# Substitutions in a minibinder against a CopY family transcriptional regulator

The target is a CopY family transcriptional regulator from Actinomycetes.

Target sequence: MRPFGELEAEIMRVVWQSEEPLTARSLTDRLAEQRPLAVTTVMTITERLREKGWLTRAKDGRSFRYSAARSADDYTADLMSRALEASTDPANALARFAGRLSSQEAAALREALNQSPPDSAATDRR

Starting binder sequence: SKEAIEALRKQHERNFVKDGIEFDKRVEELGKIDEDAADELADAFMQSYLKGFKALDELDEAQ

Structure prediction before any mutation:
């Protein structure tokens, strides 16, 4: 996955920080505090994010409300996977990363590796 | 090439942002008359630019 473009990242940040679904108008208003954008621009980028699987939408009267379909942690995981794919020595890179983990983080990683290897994620969904 | 695709993406984004400002004015004016027509116009603008972004994404994946 490519990293988010600037507009995509700004929209996702707002959505991930919100506890409620947001309309394109609400997103536009929140983004305008930092960067004024046309509502149709926000609608287009929001729909692109939905097509990529990052947002869901539900109709609410005449408008749509958007929620995150994937977490910021999922985005971070995707970026980490891309970094490993680019590495000339992924095993060594992983070893160095693992050496920087706290005890609690290392325990969580060991548990995750025992339960759901990435290639078996579909089987967890019974 | 990756450079050519990135240049096209940047041009598409510039056109998109510029056009969106003007198009919002038209959508707002139409909405004073017919809200359903205004929604359809906004959707048409969105779908047009989404096709361009999708095509650029597909080209980038092919590289």
């Amino acid at each position: 996955m490519r990293p988010f473009g600037e507009l995509e990242a700004e929209i996702m940040r707002v959505v991930w920080q919100s506890e409620e679904p947001l309309t394109a108008r609400s997103l536009t208003d929140r983004l305008a505090e930092q960067r004024p954008l046309a509502v149709t621009t926000v609608m287009t980028i929001t729909e692109r994010l939905r097509e990529k699987g990052w947002l869901t939408r539900a109709k609410d009267g005449r408008s749509f409300r958007y929620s995150a379909a994937r977490s910021a942690d999922d985005y971070t995981a995707d970026l980490m996977s891309r970094a490993l794919e680019a590495s000339t020595d992924p095993a060594n890179a992983l070893a160095r990363f693992a050496g920087r983990l706290s005890s609690q983080e290392a325990a969580a990683l060991r548990e995750a590796l025992n339960q759901s290897p990435p290639d078996s994620a579909a089987t967890d969904r019974r | 090439s990756k450079e050519a695709i990135e240049a096209l993406r940047k041009q598409h984004e510039r056109n998109f942002v510029k056009d969106g400002i003007e198009f919002d004015k038209r959508v707002e004016e139409l909405g004073k008359i017919d809200e359903d027509a205004a929604d359809e116009l906004a959707d048409a603008f969105m779908q047009s630019y989404l096709k361009g972004f999708k095509a650029l994404d597909e080209l980038d994946e092919a590289q």

All structures and outcomes below are computed predictions rather than measurements, and real binding may differ.

## Positions along the two binder helices

The first variant changes D to I at position 24, in binder helix 1, and the predicted result is impaired binding relative to the starting design, which serves as the reference. Neither design is placed reliably on the target, so contacts cannot explain the cost of exchanging a carboxylate for a branched hydrocarbon.

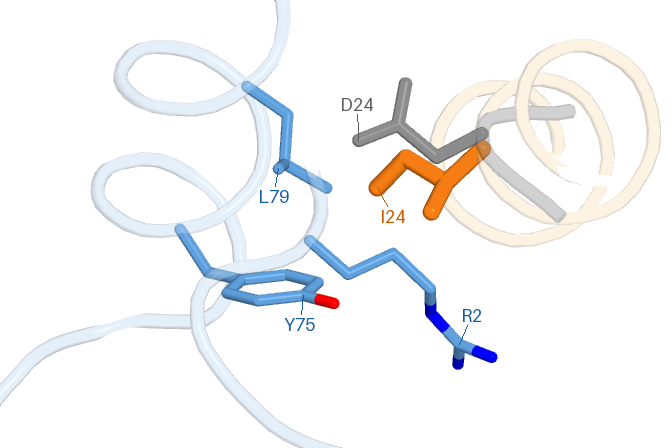
D to I at position 24, with the old binder laid onto the new pose, the old side chain in gray, the new one in orange and target R2, Y75 and L79 in blue. In every panel, a dashed line is a polar contact in that particular model; the description keeps to bonds found in a majority of the models.

A variant with E to P at position 35 and D to E at position 36, both in helix 2, is predicted to be indistinguishable from the reference. It removes one negative charge and lengthens another acidic side chain, but the binding mode remains uncertain. Neither substitution is kept.

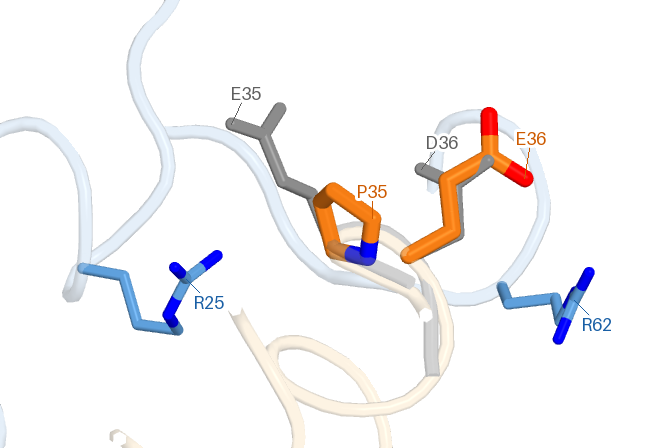
E to P at position 35 and D to E at position 36, with target R25 and R62 and the old binder overlaid on the new pose.

In silico, G to Y at position 20 together with F to I at position 53 should lower affinity. Helix 1 gains an aromatic ring and helix 2 loses one. There are no dependable contacts to interpret, and the loss cannot be assigned to either substitution.

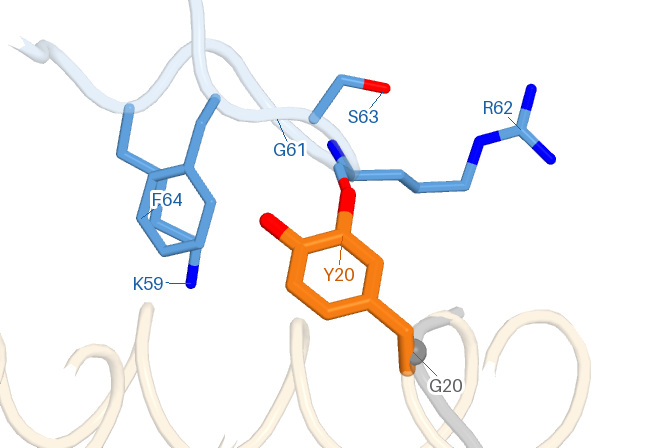
G to Y at position 20, with target K59, R62 and F64 and the old binder overlaid on the new pose.

Computed against the reference, G to M at position 20 is negative for binding. Methionine generally suits a helix better than glycine, yet the complex stays poorly defined. Both variants that enlarge this residue fare worse, which may mean that there is little room for a side chain.

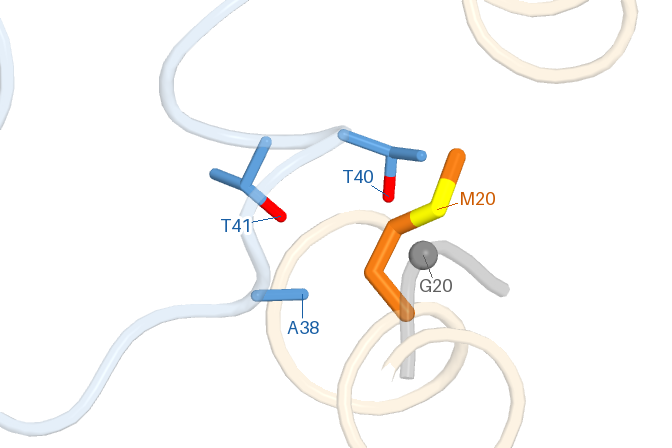
G to M at position 20, with target A38, T40 and T41.

## The target's T40–R48 stretch and amino terminus

If A to Q at position 42 and M to I at position 46 are made together, predicted binding is far better. The binder now takes up a defined position, with these helix 2 residues against a target helix. Binder Q42 hydrogen-bonds to target T40 and rests against M43, while binder I46 meets target M43 and T44. An amide suits a threonine hydroxyl, and isoleucine suits the neighbouring nonpolar surface, although this comparison does not separate their contributions. The variant becomes the reference.

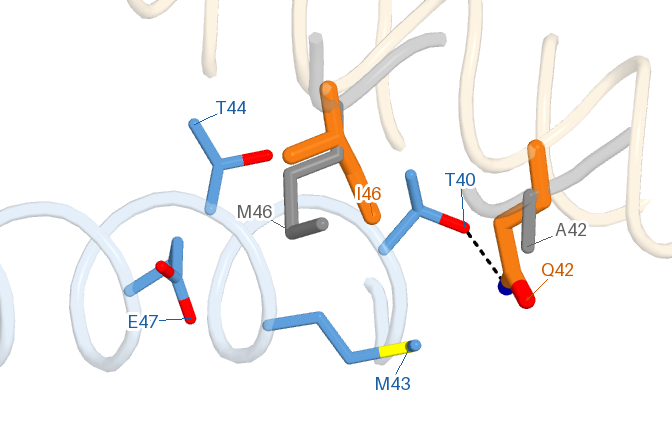
A to Q at position 42 and M to I at position 46, with target T40, M43, T44 and E47.

Modelled with the target, the variant carrying D to E at position 24 and F to I at position 53 appears to be a much weaker binder. In the reference, binder D24 lies against target A38 and V39, and hydrogen-bonds to the backbone of V39 and T40 and to the T40 side chain. Binder F53 covers target I45 and R48. The variant has no reliable placement. Glutamate may be too long for those hydrogen bonds, isoleucine may be too small to replace the ring, or both.

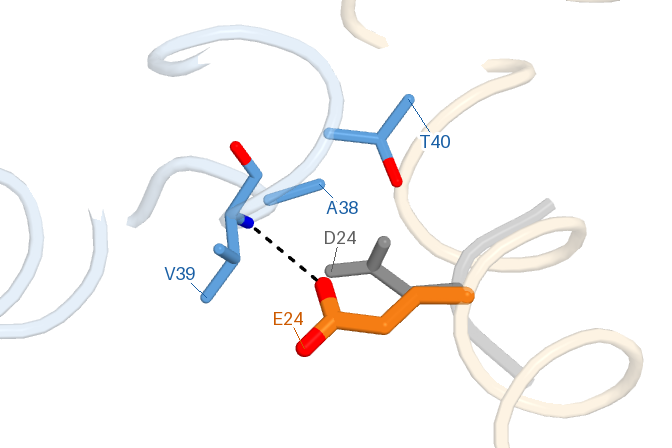
D to E at position 24, with target A38, V39 and T40.

The binder is next changed by R to Y at position 9, in helix 1, and enhanced binding is predicted. Binder R9 touches target R2 but brings its positive charge close to both R2 and R48. Tyrosine keeps the contact with a neutral ring, so relief of repulsion is a likely reason for the gain. Y9 joins Q42 and I46 in the reference.

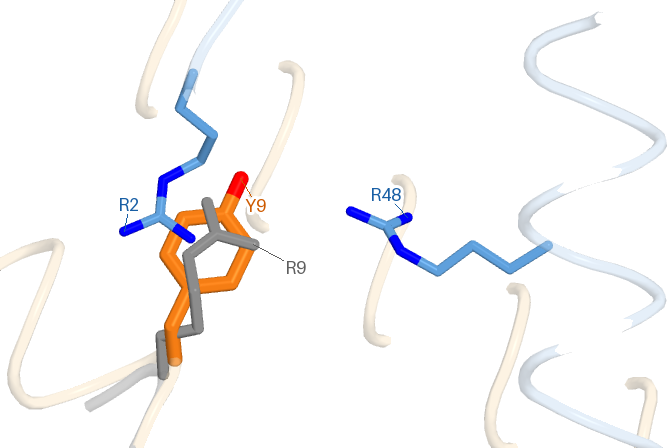
R to Y at position 9, with target R2 and R48.

With E to P at position 13, the complex is expected to be far looser than the reference. Binder E13 only grazes target L7, and proline makes no lasting contact. Elsewhere, binder E6 loses its salt bridge to target R2, and binder Y9 also leaves R2. New contacts from binder I21 to target P36 and from binder F53 to target T44 do not compensate. Proline lacks the backbone hydrogen that a helix needs, and probably distorts helix 1.

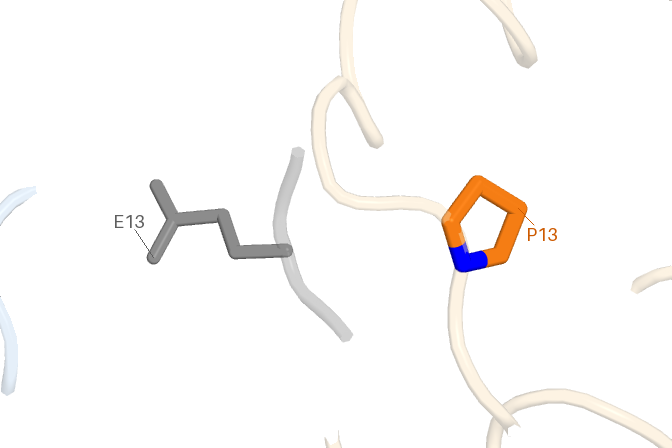
E to P at position 13, with the old binder overlaid on the new pose and no target residue near enough to draw.

In silico, Y to L at position 9 with F to R at position 16 should lower affinity sharply. In the reference, binder Y9 lies on target R2, and binder F16 sits against target T41, T44 and I45. The variant no longer docks in a dependable way. Placing a charge on that uncharged patch is a plausible cause, but the loss of the tyrosine may also matter.

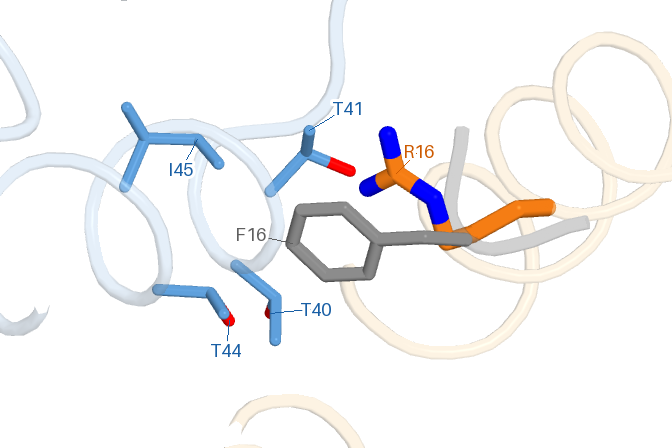
F to R at position 16, with target T40, T41, T44 and I45.

The computed outcome of Y to D at position 9 with L to K at position 50 is strongly negative for binding. Binder L50, in helix 2, normally nestles against target T44, E47 and R48, probably using their nonpolar portions. With charges replacing both this leucine and the ring on target R2, the binder's placement becomes uncertain. Either substitution could be responsible.

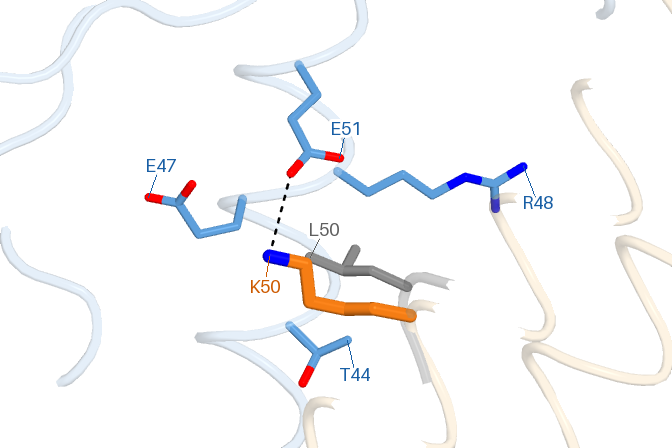
L to K at position 50, with target T44, E47, R48 and E51.

## Target E51, R62 and the surface around T40

If K to R at position 54 is made, predicted binding is comparable to the reference. The lysine, in helix 2, has no stable partner in the reference, whereas arginine forms a salt bridge with target E51. Ion pairs exposed to water often add little, which may apply here. K54 is retained.

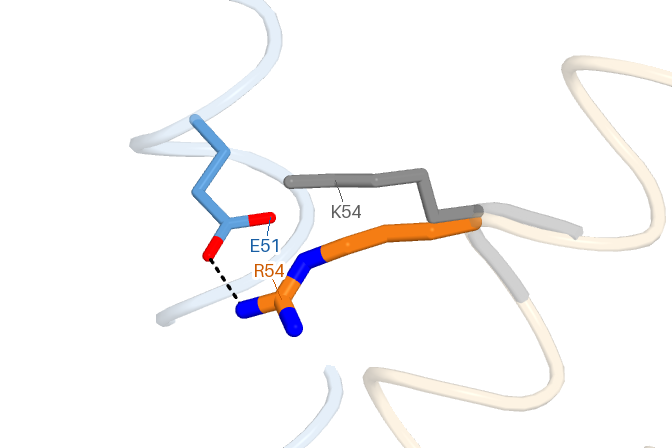
K to R at position 54, with target E51.

The variant with V to N at position 17 and D to Q at position 39 seems no different as a binder when modelled. Binder V17 only brushes target T41, while N17 hydrogen-bonds to T41 and to the backbone of target P36 and A38, and lies against L37 and T41. Binder F16 and I21 also gain contacts with target T40 and A38, respectively. However, the salt bridge from binder D39 to target R62 disappears, as does the hydrogen bond from binder Q42 to target T40. Gains and losses may cancel, and the reference stands.

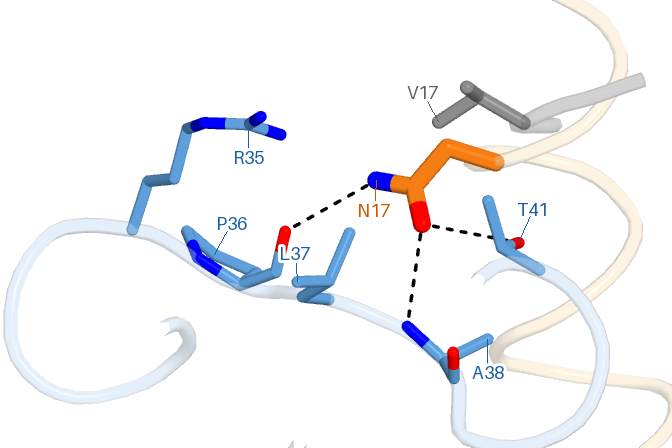
V to N at position 17, with target P36, L37, A38 and T41.

Changing Q to K at position 42 leads to a predicted impairment of binding. Lysine touches target T40 but reproduces neither glutamine's hydrogen bond to it nor the contact with target M43. Binder D24 also loses its bond to the T40 backbone. The neutral amide appears to fit this polar network better than a long, charged side chain.

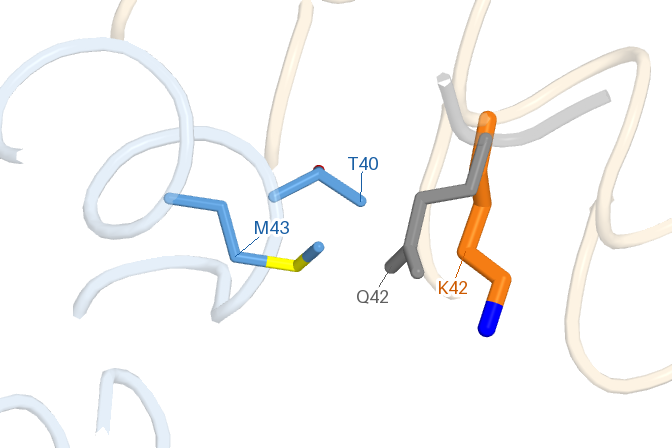
Q to K at position 42, with target T40 and M43.

Reverting Y to R at position 9 and I to M at position 46 is expected to give looser binding than the reference. Binder R9 again sits near the positive charges of target R2 and R48, while binder M46 touches target M43 and T44 as isoleucine does. Repulsion is the more evident explanation, consistent with the earlier single substitution at position 9. This variant differs from the start only by Q42 and still docks in a defined way, suggesting that the glutamine helps to position the binder.

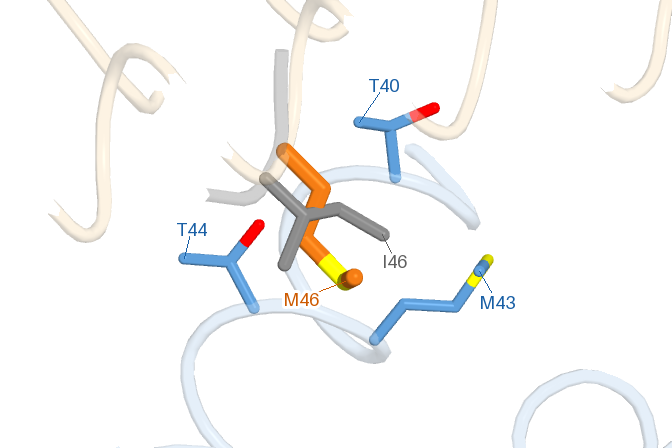
I to M at position 46, with target T40, M43 and T44.

In silico, Q to D at position 42 should greatly reduce affinity. The contacts of binder Q42 with target T40 and M43 give way to a complex with no reliable arrangement. Aspartate is shorter, charged and unable to donate a side-chain hydrogen bond. Together with the lysine result, this suggests a preference for a neutral polar group with glutamine's reach.

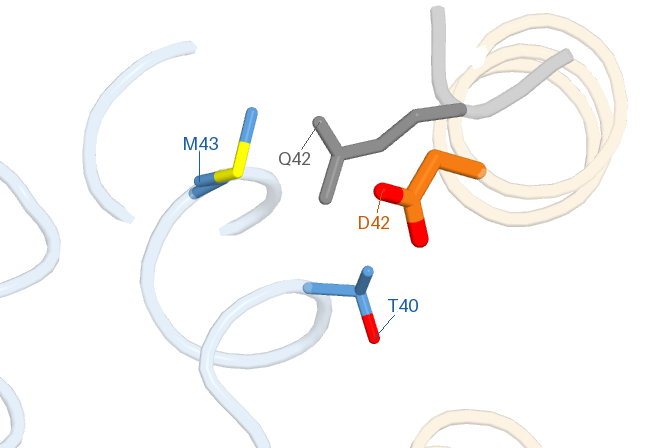
Q to D at position 42, with target T40 and M43.

## The target's arginines and the patch around I45

Computed against the reference, F to D at position 53 is strongly unfavorable for binding. Aspartate stays against target R48 and forms a salt bridge with it, but the contact with target I45 is lost. Binder L50 also leaves target E47, while binder Y49 comes to rest on target T44. The ring's nonpolar coverage appears to be worth much more here than a complementary charge.

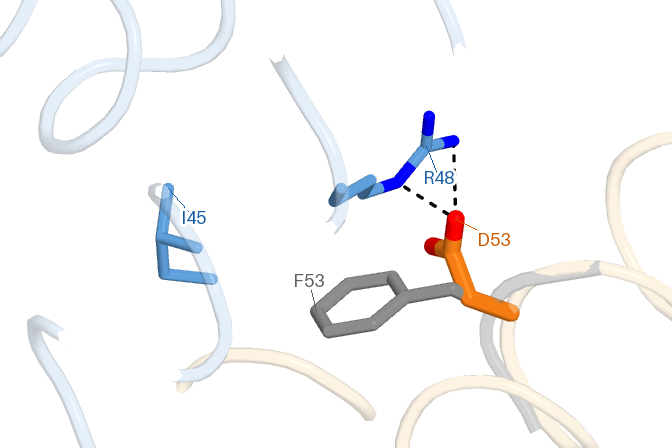
F to D at position 53, with target I45 and R48.

If E to D at position 6 is made in helix 1, binding is expected to be comparable. Both acids form a salt bridge with target R2, whose long side chain and location in a loop may accommodate the shorter partner. The reference keeps E6.

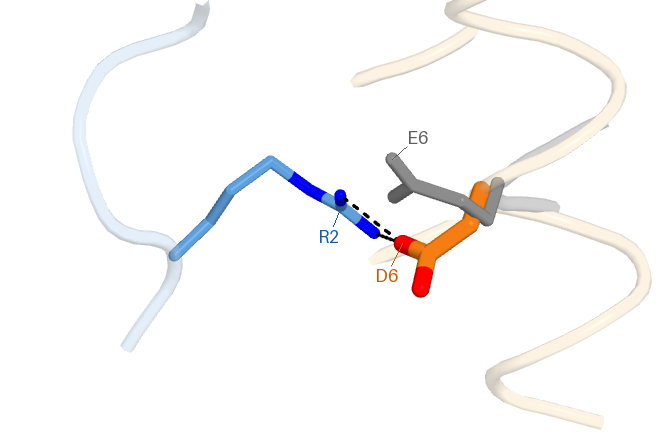
E to D at position 6, with target R2.

Modelled in the complex, the variant with F to L at position 16 appears to be a much stronger binder. Leucine preserves the contacts with target T41, T44 and I45, and its backbone now hydrogen-bonds to T41. Neighbouring binder V17 also reaches target L37. The smaller hydrophobic side chain may let helix 1 settle closer to the target. This variant becomes the reference.

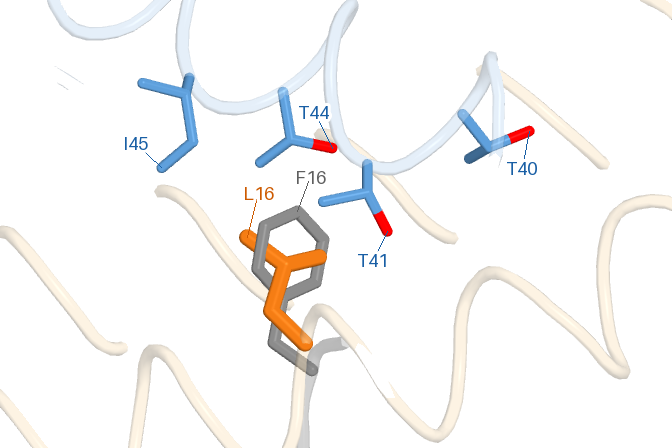
F to L at position 16, with target T40, T41, T44 and I45.

The binder is changed by E to I at position 35, with no net effect predicted for binding. Either side chain lies against target R62, suggesting that this contact does not depend on charge. An added contact between binder F23 and target T40 brings no evident benefit, and the substitution is not kept.

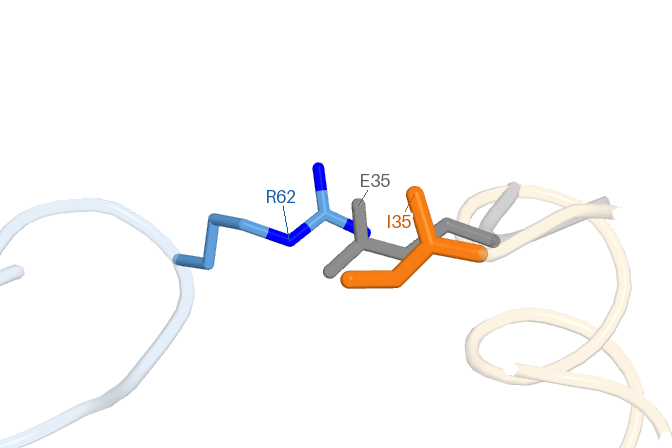
E to I at position 35, with target R62.

## The interface as a whole

The best design carries R to Y at position 9, F to L at position 16, A to Q at position 42 and M to I at position 46. It is predicted to bind far better than the start, and its interface is modelled with confidence.

Final binder sequence: SKEAIEALYKQHERNLVKDGIEFDKRVEELGKIDEDAADELQDAFIQSYLKGFKALDELDEAQ

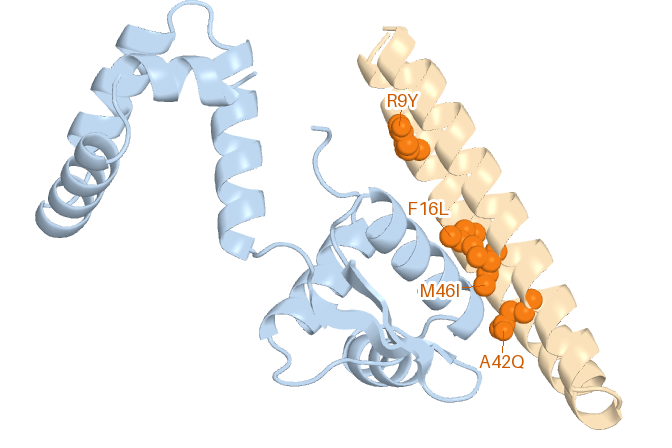
The whole final complex, with the target in pale blue, the binder in pale orange and the side chains that differ from the start as orange spheres.

The predictions favor a binder that covers the target helix from T41 to R48 with hydrophobic side chains. Binder L16, I46, L50 and F53 supply that surface, with F45 alongside on target T40. Size appears to matter locally: leucine outperforms phenylalanine at position 16, whereas every variant that replaces F53 fares worse. Around target V39 and T40, the favored groups are polar, with the short carboxylate of binder D24 bonding to the target backbone and the neutral amide of binder Q42 bonding to T40.

At the periphery, the favored design meets target arginines with acidic or neutral residues. Binder E6 and D60 pair with target R2, binder D57 with target R48, and binder D36 and D39 with target R62, while the uncharged ring of binder Y9 rests on R2. Binder K54 also pairs with target E51 in the final model, although binder E13 sits near the like charge of target E6. The substitutions tried at binder positions 6, 35 and 54 make little predicted difference.

The predictions disfavor a positive charge at position 9, proline at position 13, a charge of either sign at position 42 and aspartate at position 53, even with its salt bridge. Bulk at position 20, replacement of D24 and charges at positions 16 and 50 also look unfavorable, though that evidence comes from paired substitutions or uncertain complexes.